Mutating a minibinder against a polyketide cyclase

The starting design is a helical minibinder of 84 residues, set against a largely hydrophobic patch on a polyketide cyclase from a Chloroflexota bacterium.

Target sequence: MAKHERSLDSTAPPERVWRLWSDVSTWPRWNPDVLAISLAGPFASGTHGSMTTKAGGTHQIELADVRPGQAFTLVTAPVPLSTFSFECRIAPGGQGSRISQGVSMRGPLGWLFSGMMGERMAEGFKPVLQGLSQAAQAS

Starting binder: NKDKKEALKIAKKLEKSDNKSLAKFAKDLRKEIKKTKFSDKEYKQALKLAKYLESIDEQGITDEEFMSPEGGDKFREFIFKELP

Predicted structure:
Amino acid sequence: MAKHERSLDSTAPPERVWRLWSDVSTWPRWNPDVLAISLAGPFASGTHGSMTTKAGGTHQIELADVRPGQAFTLVTAPVPLSTFSFECRIAPGGQGSRISQGVSMRGPLGWLFSGMMGERMAEGFKPVLQGLSQAAQAS
Amino acid sequence: NKDKKEALKIAKKLEKSDNKSLAKFAKDLRKEIKKTKFSDKEYKQALKLAKYLESIDEQGITDEEFMSPEGGDKFREFIFKELP
Repeated sequence: MAKHERSLDSTAPPERVWRLWSDVSTWPRWNPDVLAISLAGPFASGTHGSMTTKAGGTHQIELADVRPGQAFTLVTAPVPLSTFSFECRIAPGGQGSRISQGVSMRGPLGWLFSGMMGERMAEGFKPVLQGLSQAAQAS
Repeated sequence: NKDKKEALKIAKKLEKSDNKSLAKFAKDLRKEIKKTKFSDKEYKQALKLAKYLESIDEQGITDEEFMSPEGGDKFREFIFKELP
């Protein structure tokens, strides 16, 4: 169960980070990976949606493990052979926040995909976290 | 299942590749196909993955190139755009 994760210390307070992360309409403005995203309901566990990314095209998503102000998981299964779980967290840290994003892969070929692409995907989380932090500082 | 048999055949051949990461992934793919019952759609996807790996081997792409940042980007595009 390998998890591939990156973290960033932000001067933005946790509630500002959460406000942006939980409002998916903001994502295309600060998240360089996301072209479009929509949810068919509130930002809560079990809500389904759709996301279009630069590299991955359009696919279905579902929110899981939403803990308001603290964490959520965005789940997508582009193929039946593997589910990708993107785990996003906010903790208080210093005078701001410590924010993180990770991915884990489950399913018959999850281990294979983790070995082939997991750390590569996590490298891409750094500019995402940077964009979120900058947006939260400016709001 | 025809897709299962063909995917296993391709993966077994690729286990002998000079590209060690490719050979390892082919071995892992073969083992999973043998141990887990897949749906028909899943066998088709396993075959597509096996053929992708076969094309990498046939092009003579080295282990370093395959595992490079660029190689990883191409694999991610395959997974999200071509494999479904």

Binder helix 2 lies against target Pro108, Leu109, Leu112 and Met116. Helix 3 meets the target's Val79 to Leu81 loop, and helix 5 covers target Phe84, Phe113 and Met117, reaching Gly56. All structures and binding outcomes here come from computation, with nothing measured at the bench. Every mutation is in the binder, made on the running best.

1. Binder Ile79 touches target Phe84 and Phe113, and binder Pro84 touches target Val79. Does I79F+P84N reduce predicted affinity? No, it raises it, and both mutations stay. The new ring also reaches target Pro78, Val79 and Met117, while Asn84 hydrogen-bonds to target His59 and the Gly56 backbone. Fuller packing, polar anchoring or both may be responsible.

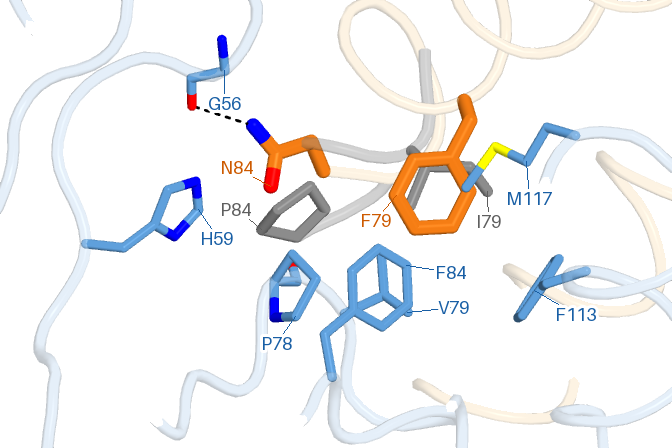
I79F+P84N near target Gly56, His59, Phe84 and Phe113, with old side chains gray, new ones orange and target residues blue. Here and below, any dashes link polar atoms that lie close in one sampled model; the text counts only contacts that most of the models share.

2. Binder Phe25 rests on target Leu112, Gly115 and Met116, and Asp73 forms a salt bridge with target Arg120; Lys41 and Tyr52 only graze the target. Before I order F25V+K41L+Y52I+D73E, does it hurt binding? Yes, predicted binding suffers badly. No reliable pose emerges. Valine may be too small to replace the ring, though any of the mutations could contribute.

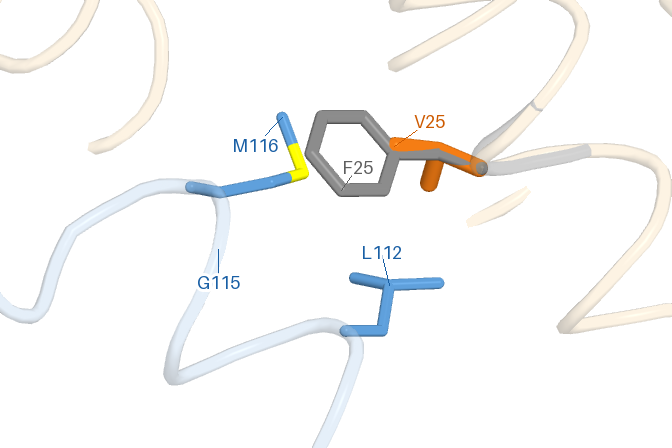
F25V overlaid on the earlier pose, beside target Leu112, Gly115 and Met116.

3. Binder Glu32 lies on target Pro108 and Leu109, and binder Phe79 sits among hydrophobic side chains. Is E32R+F79Y a neutral change? No, it is predicted to be very detrimental. Arg32 gains a hydrogen bond to the target's Pro108 backbone and Tyr79 one to target Ser82, but the ring leaves target Pro78 and Met117. Its hydroxyl may suit this greasy site poorly.

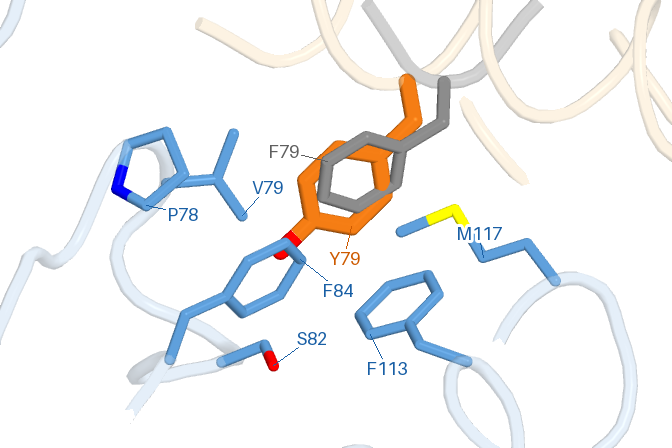
F79Y among target Pro78, Ser82, Phe84, Phe113 and Met117.

4. Binder Ala11 and Ser17 make no lasting contact, Ala46 brushes target Leu81, and Arg76 touches target Met117 and bonds to the Arg120 backbone. Would one expect A11L+S17V+A46L+R76Q to bind less well than the running best? No, better binding is expected, and the set is kept. Leu46 reaches target Leu81 and Leu109, while Gln76 keeps Met117 and bonds to the target's Met121 backbone. Added packing, or removing a positive charge near target Arg120, could explain it.

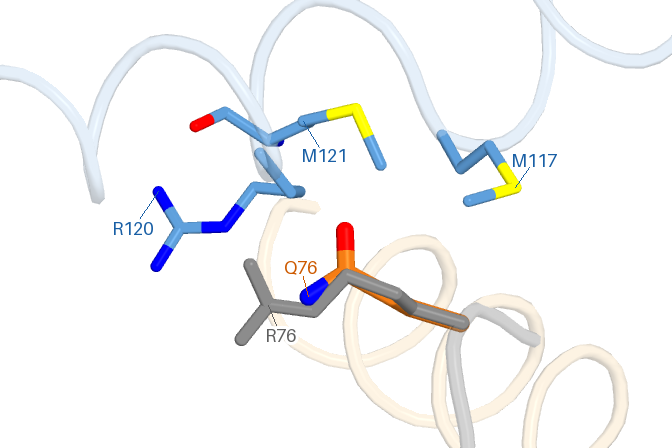
R76Q beside target Met117, Arg120 and Met121.

5. Binder Glu32 contacts target Pro108 and Leu109, and Pro69 leans on target Arg120. Does E32Y+P69Y lower predicted affinity? Yes, sharply. The model cannot place this variant with confidence, so contacts offer no explanation.

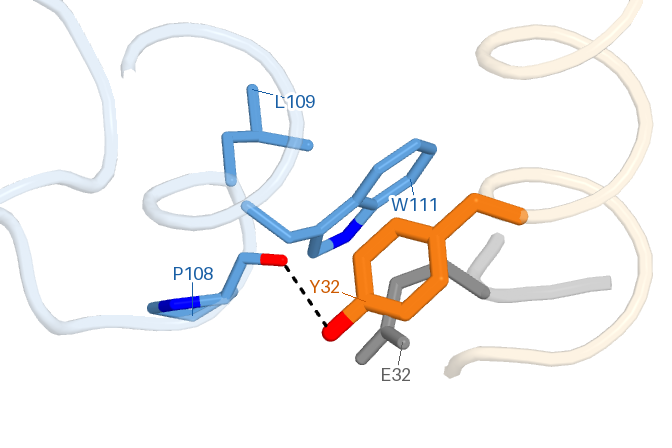
E32Y near target Pro108, Leu109 and Trp111.

6. Binder Gly72 skims target Met116, Met117 and Arg120, while Leu83 touches target Phe113. Would ordering G72S+L83F cost me binding? Yes, a great deal in the model. Ser72 bonds to the target's Met116 backbone and Phe83 moves to target Pro80, but binder helix 2 loses contacts with target Leu109 and Leu112. The extra bulk may tilt the binder.

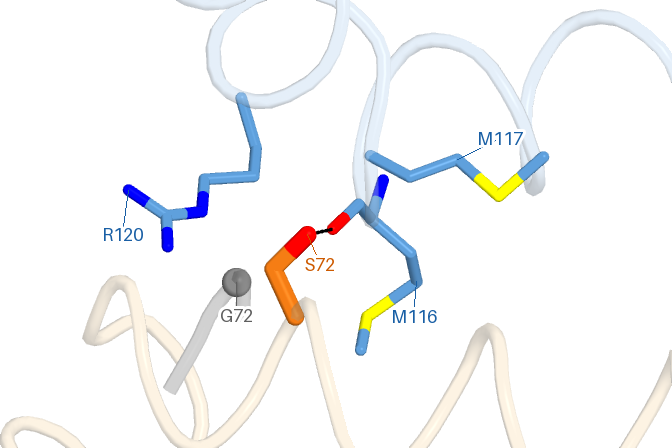
G72S beside target Met116, Met117 and Arg120.

7. Binder Tyr52 just reaches target Met116, and Asp73 pairs with target Arg120. Is Y52F+D73E neutral for binding? No, the predicted harm is large, with no dependable pose. Variant 2 also changes both positions, so the tyrosine hydroxyl and the acid's length cannot be judged separately.

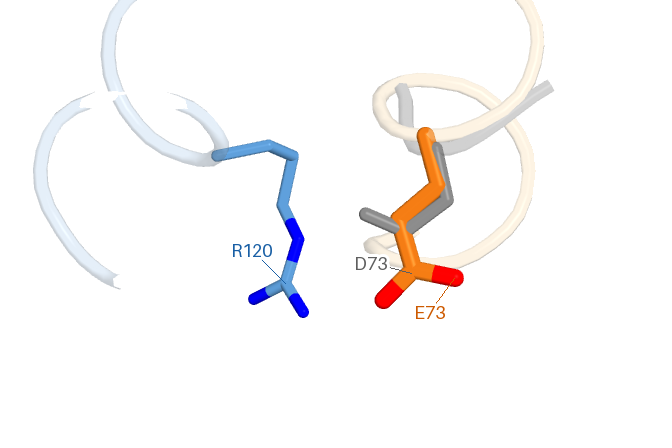
D73E overlaid on the earlier pose, next to target Arg120.

8. Binder Phe66 sits on target Met116, and Leu83 on target Phe113. Is F66L+L83Y expected to bind less well than the running best? Yes, far weaker binding is predicted. The pose shifts, and neither new residue holds a steady contact. Together with variant 6, this suggests that a ring fits poorly at binder position 83, though neither variant tests it alone.

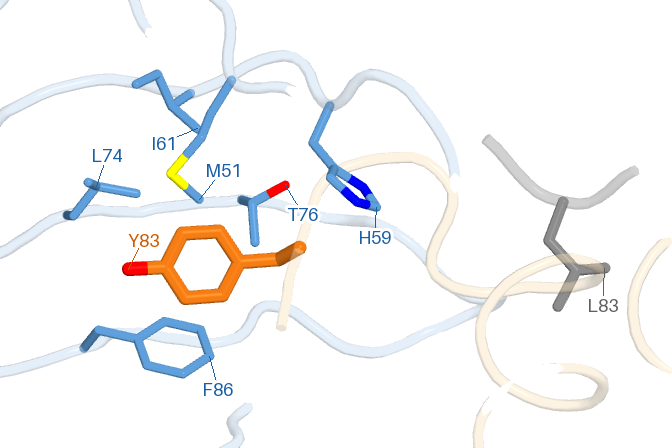
L83Y with the old binder overlaid on the new pose, near target Met51, His59, Ile61 and Phe86.

9. Binder Phe25, Leu29 and Glu32 cover the target from Pro108 to Met116, and binder Phe80 touches target Ala55, Gly56 and Met121. Does F25K+L29R+E32N+F80V reduce affinity? Yes, the computed drop is steep, and no convincing pose is found. Charged side chains probably make poor partners for the target's leucines.

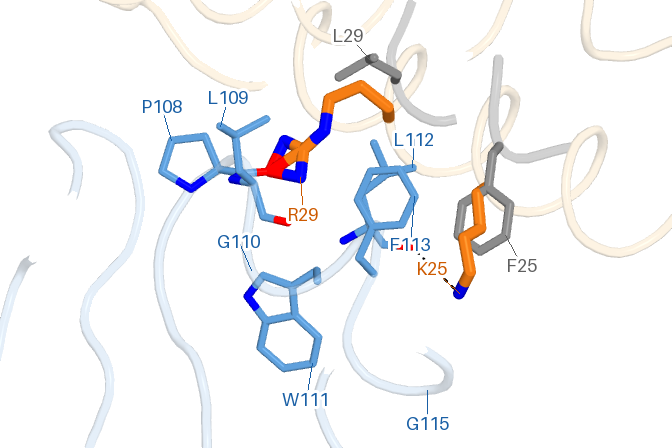
F25K+L29R near target Leu109, Trp111, Leu112 and Phe113.

10. Binder Asp28 touches target Trp111, Pro69 target Arg120, and Phe80 target Ala55, Gly56 and Met121; Asn84 bonds to target Gly56 and His59. Before D28M+P69N+F80E+N84S goes on my order sheet, does it hurt binding? Yes, severely, by prediction. Met28 keeps its contact, but Asn69 lets go, and Glu80 and Ser84 hardly reach the target. Lost packing and hydrogen bonds are likely causes.

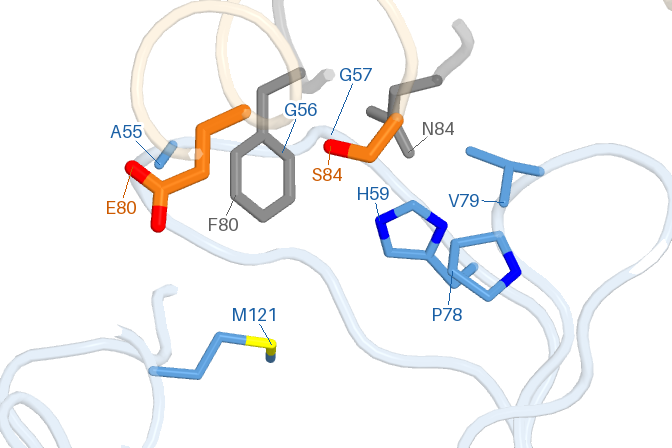
F80E+N84S near target Ala55, Gly56, His59 and Met121.

11. Binder Phe25 and Leu29 share target Leu112, Leu53 meets target Met116, and Leu83 meets target Phe113. Is F25L+L29S+L53I+L83R neutral? No, it is modelled as highly detrimental, without a trustworthy pose. Smaller or polar replacements plausibly leave the hydrophobic patch poorly covered.

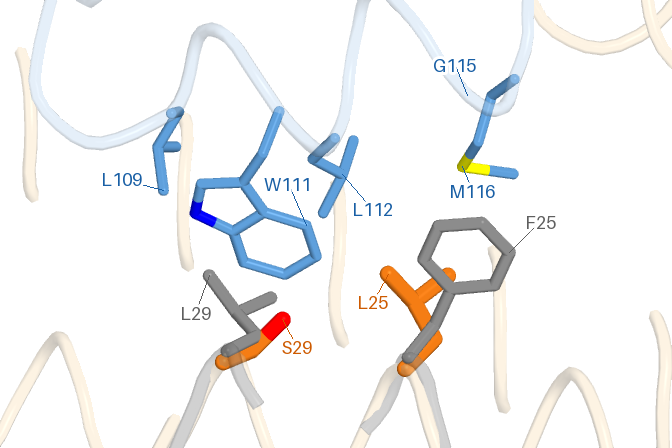
F25L+L29S overlaid on the earlier pose, by target Leu109, Trp111, Leu112 and Met116.

12. Binder Leu46 touches target Leu81 and Leu109, while binder Phe79 spans target Pro78, Val79, Phe84, Phe113 and Met117. Would L46A+F79L be predicted to bind less well than the running best? Yes, much weaker binding is expected. Ala46 has no lasting contact, and Leu79 misses target Pro78 and Phe84. Both sites appear underfilled.

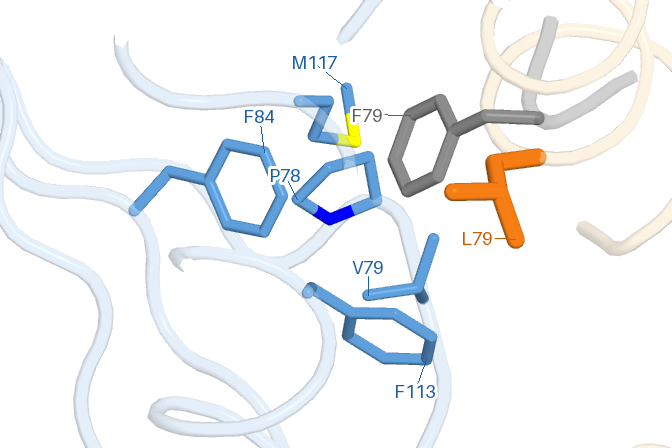
F79L among target Pro78, Val79, Phe84, Phe113 and Met117.

13. Binder Leu49 contacts target Leu112, and Phe75 lies across target Leu112, Phe113, Met116 and Met117. Does L49K+F75W reduce affinity? Yes, predicted affinity falls greatly, and the binder's placement becomes uncertain. A buried charge or an oversized ring could be the cause.

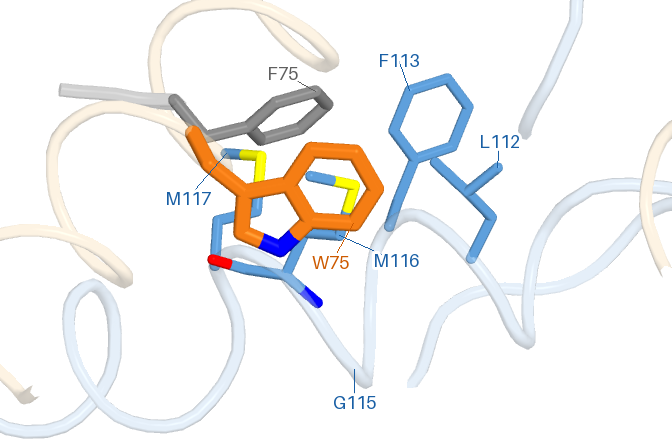
F75W overlaid on the earlier pose, against target Leu112, Phe113, Met116 and Met117.

14. Binder Ile33 has no steady target contact, and Glu42 rests on target Pro80 and Leu81. If I order I33V+E42Q, does binding suffer? No, it is predicted to improve, and this becomes the running best. Gln42 keeps the packing and hydrogen-bonds to the target's Pro80 backbone. An amide can donate to a carbonyl where a carboxylate cannot, which may explain the gain, although Val33 could help indirectly.

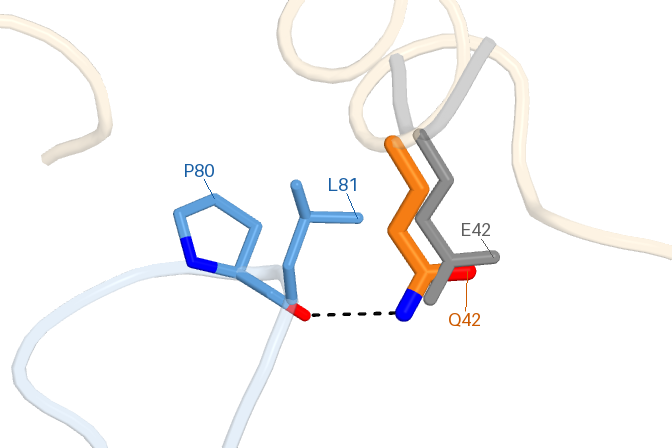
E42Q beside target Pro80 and Leu81.

15. Binder Gln45 touches target Pro80 and Leu81, Pro69 and Gln76 hydrogen-bond to target Arg120 and Met121 respectively, and binder Phe79 packs against target Phe84 and its neighbors. Is Q45L+P69L+Q76M+F79V neutral? No, it is computed to be detrimental. Leu69 and Met76 add contacts but lose those hydrogen bonds, Leu45 leaves target Leu81, and the new valine misses target Phe84 and Met117. The added packing apparently fails to compensate.

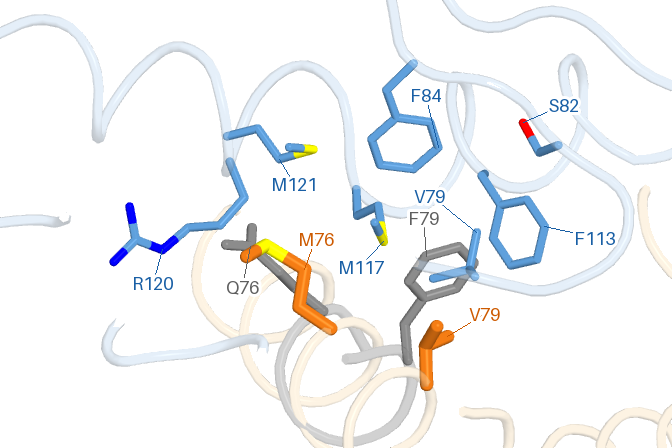
Q76M+F79V near target Phe84, Phe113, Met117 and Met121.

16. Binder Asp28 lies on target Trp111 and Leu112, Glu32 on target Pro108 and Leu109, and Pro69 on target Arg120; Phe78 makes no regular contact. Should D28K+E32I+P69D+F78K bind less well than the running best? Yes, far poorer binding is expected. With no credible pose, the cause remains unclear.

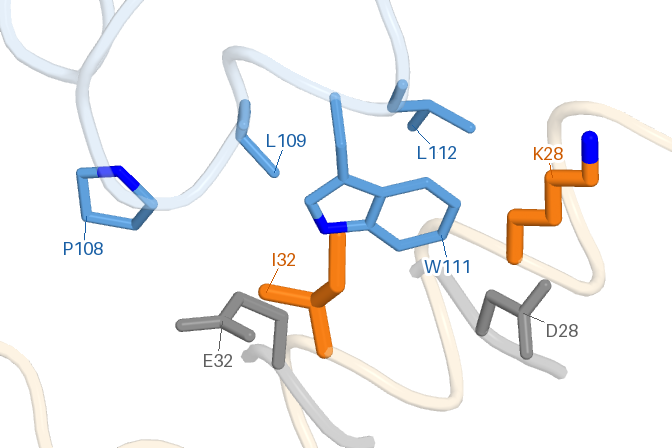
D28K+E32I near target Pro108, Leu109, Trp111 and Leu112.

17. Binder Leu49 touches target Phe113, and Gln76 touches target Met117 and bonds to the Met121 backbone. Does L49V+Q76T reduce affinity? Yes, the model says it does. Val49 scarcely meets the target, and Thr76 retains only target Met117. Both side chains seem too short.

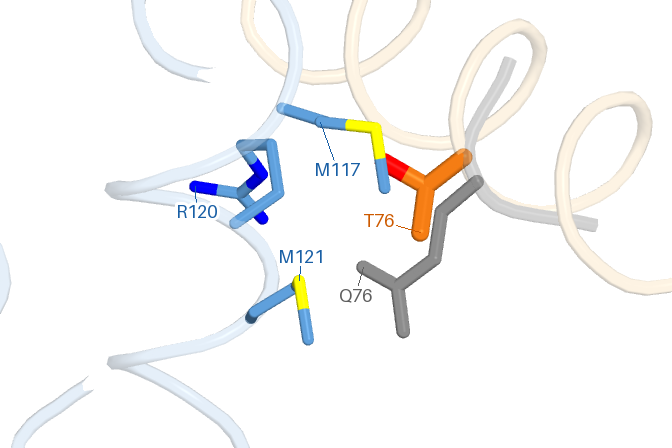
Q76T beside target Met117, Arg120 and Met121.

18. Binder Glu32 contacts target Pro108 and Leu109, Gly71 grazes target Met116, Gln76 bonds to target Met121, and Phe80 stretches from target Gly56 to Met121. Before I order E32F+G71K+Q76I+F80L, does it hurt binding? Yes, heavily in the prediction, which settles on no firm pose. Losing the ring and the hydrogen bond may matter, but the mutations cannot be separated.

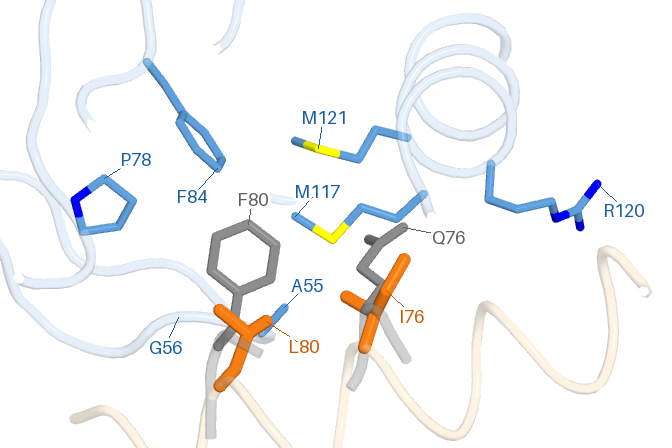
Q76I+F80L overlaid on the earlier pose, near target Gly56, Phe84, Met117 and Met121.

The overall best is variant 14, carrying A11L+S17V+I33V+E42Q+A46L+R76Q+I79F+P84N. It is predicted to bind far better than the start, with a confidently modelled interface.

Final binder: NKDKKEALKILKKLEKVDNKSLAKFAKDLRKEVKKTKFSDKQYKQLLKLAKYLESIDEQGITDEEFMSPEGGDKFQEFFFKELN

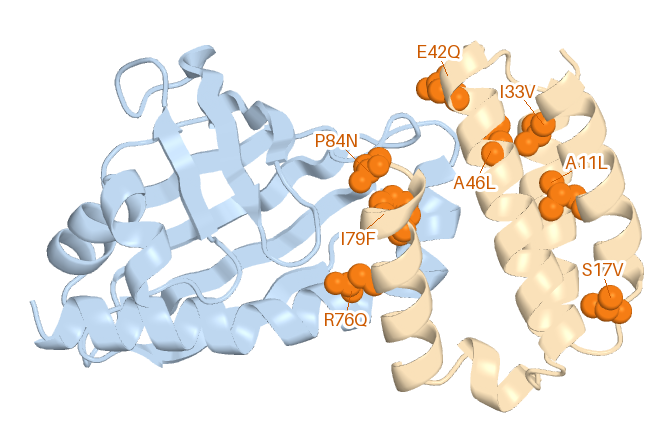
The final complex, with the target pale blue, the binder pale orange and side chains that differ from the start as orange spheres.

So what does this target want? Because mutations came in groups, single-position preferences are inferences. The predictions favor broad hydrophobic cover of the target's Leu109 to Met121 stretch, Phe84 and the Pro78 to Leu81 loop. That cover comes from binder phenylalanines at 25, 66, 75, 79 and 80 and leucines at 29, 46, 49 and 83. At the edges, they favor binder glutamines at 42 and 76, bonding to the target backbone at Pro80 and Met121, and Pro69 and Asp73 beside target Arg120. Binder Glu32 and Asn84 are worth keeping, though the latter's hydrogen bonds do not persist in the final model.

The predictions disfavor shrinking the hydrophobic anchors, replacing them with charges, or putting rings at binder positions 32 and 83. An extra hydrogen bond does not appear to make up for lost packing.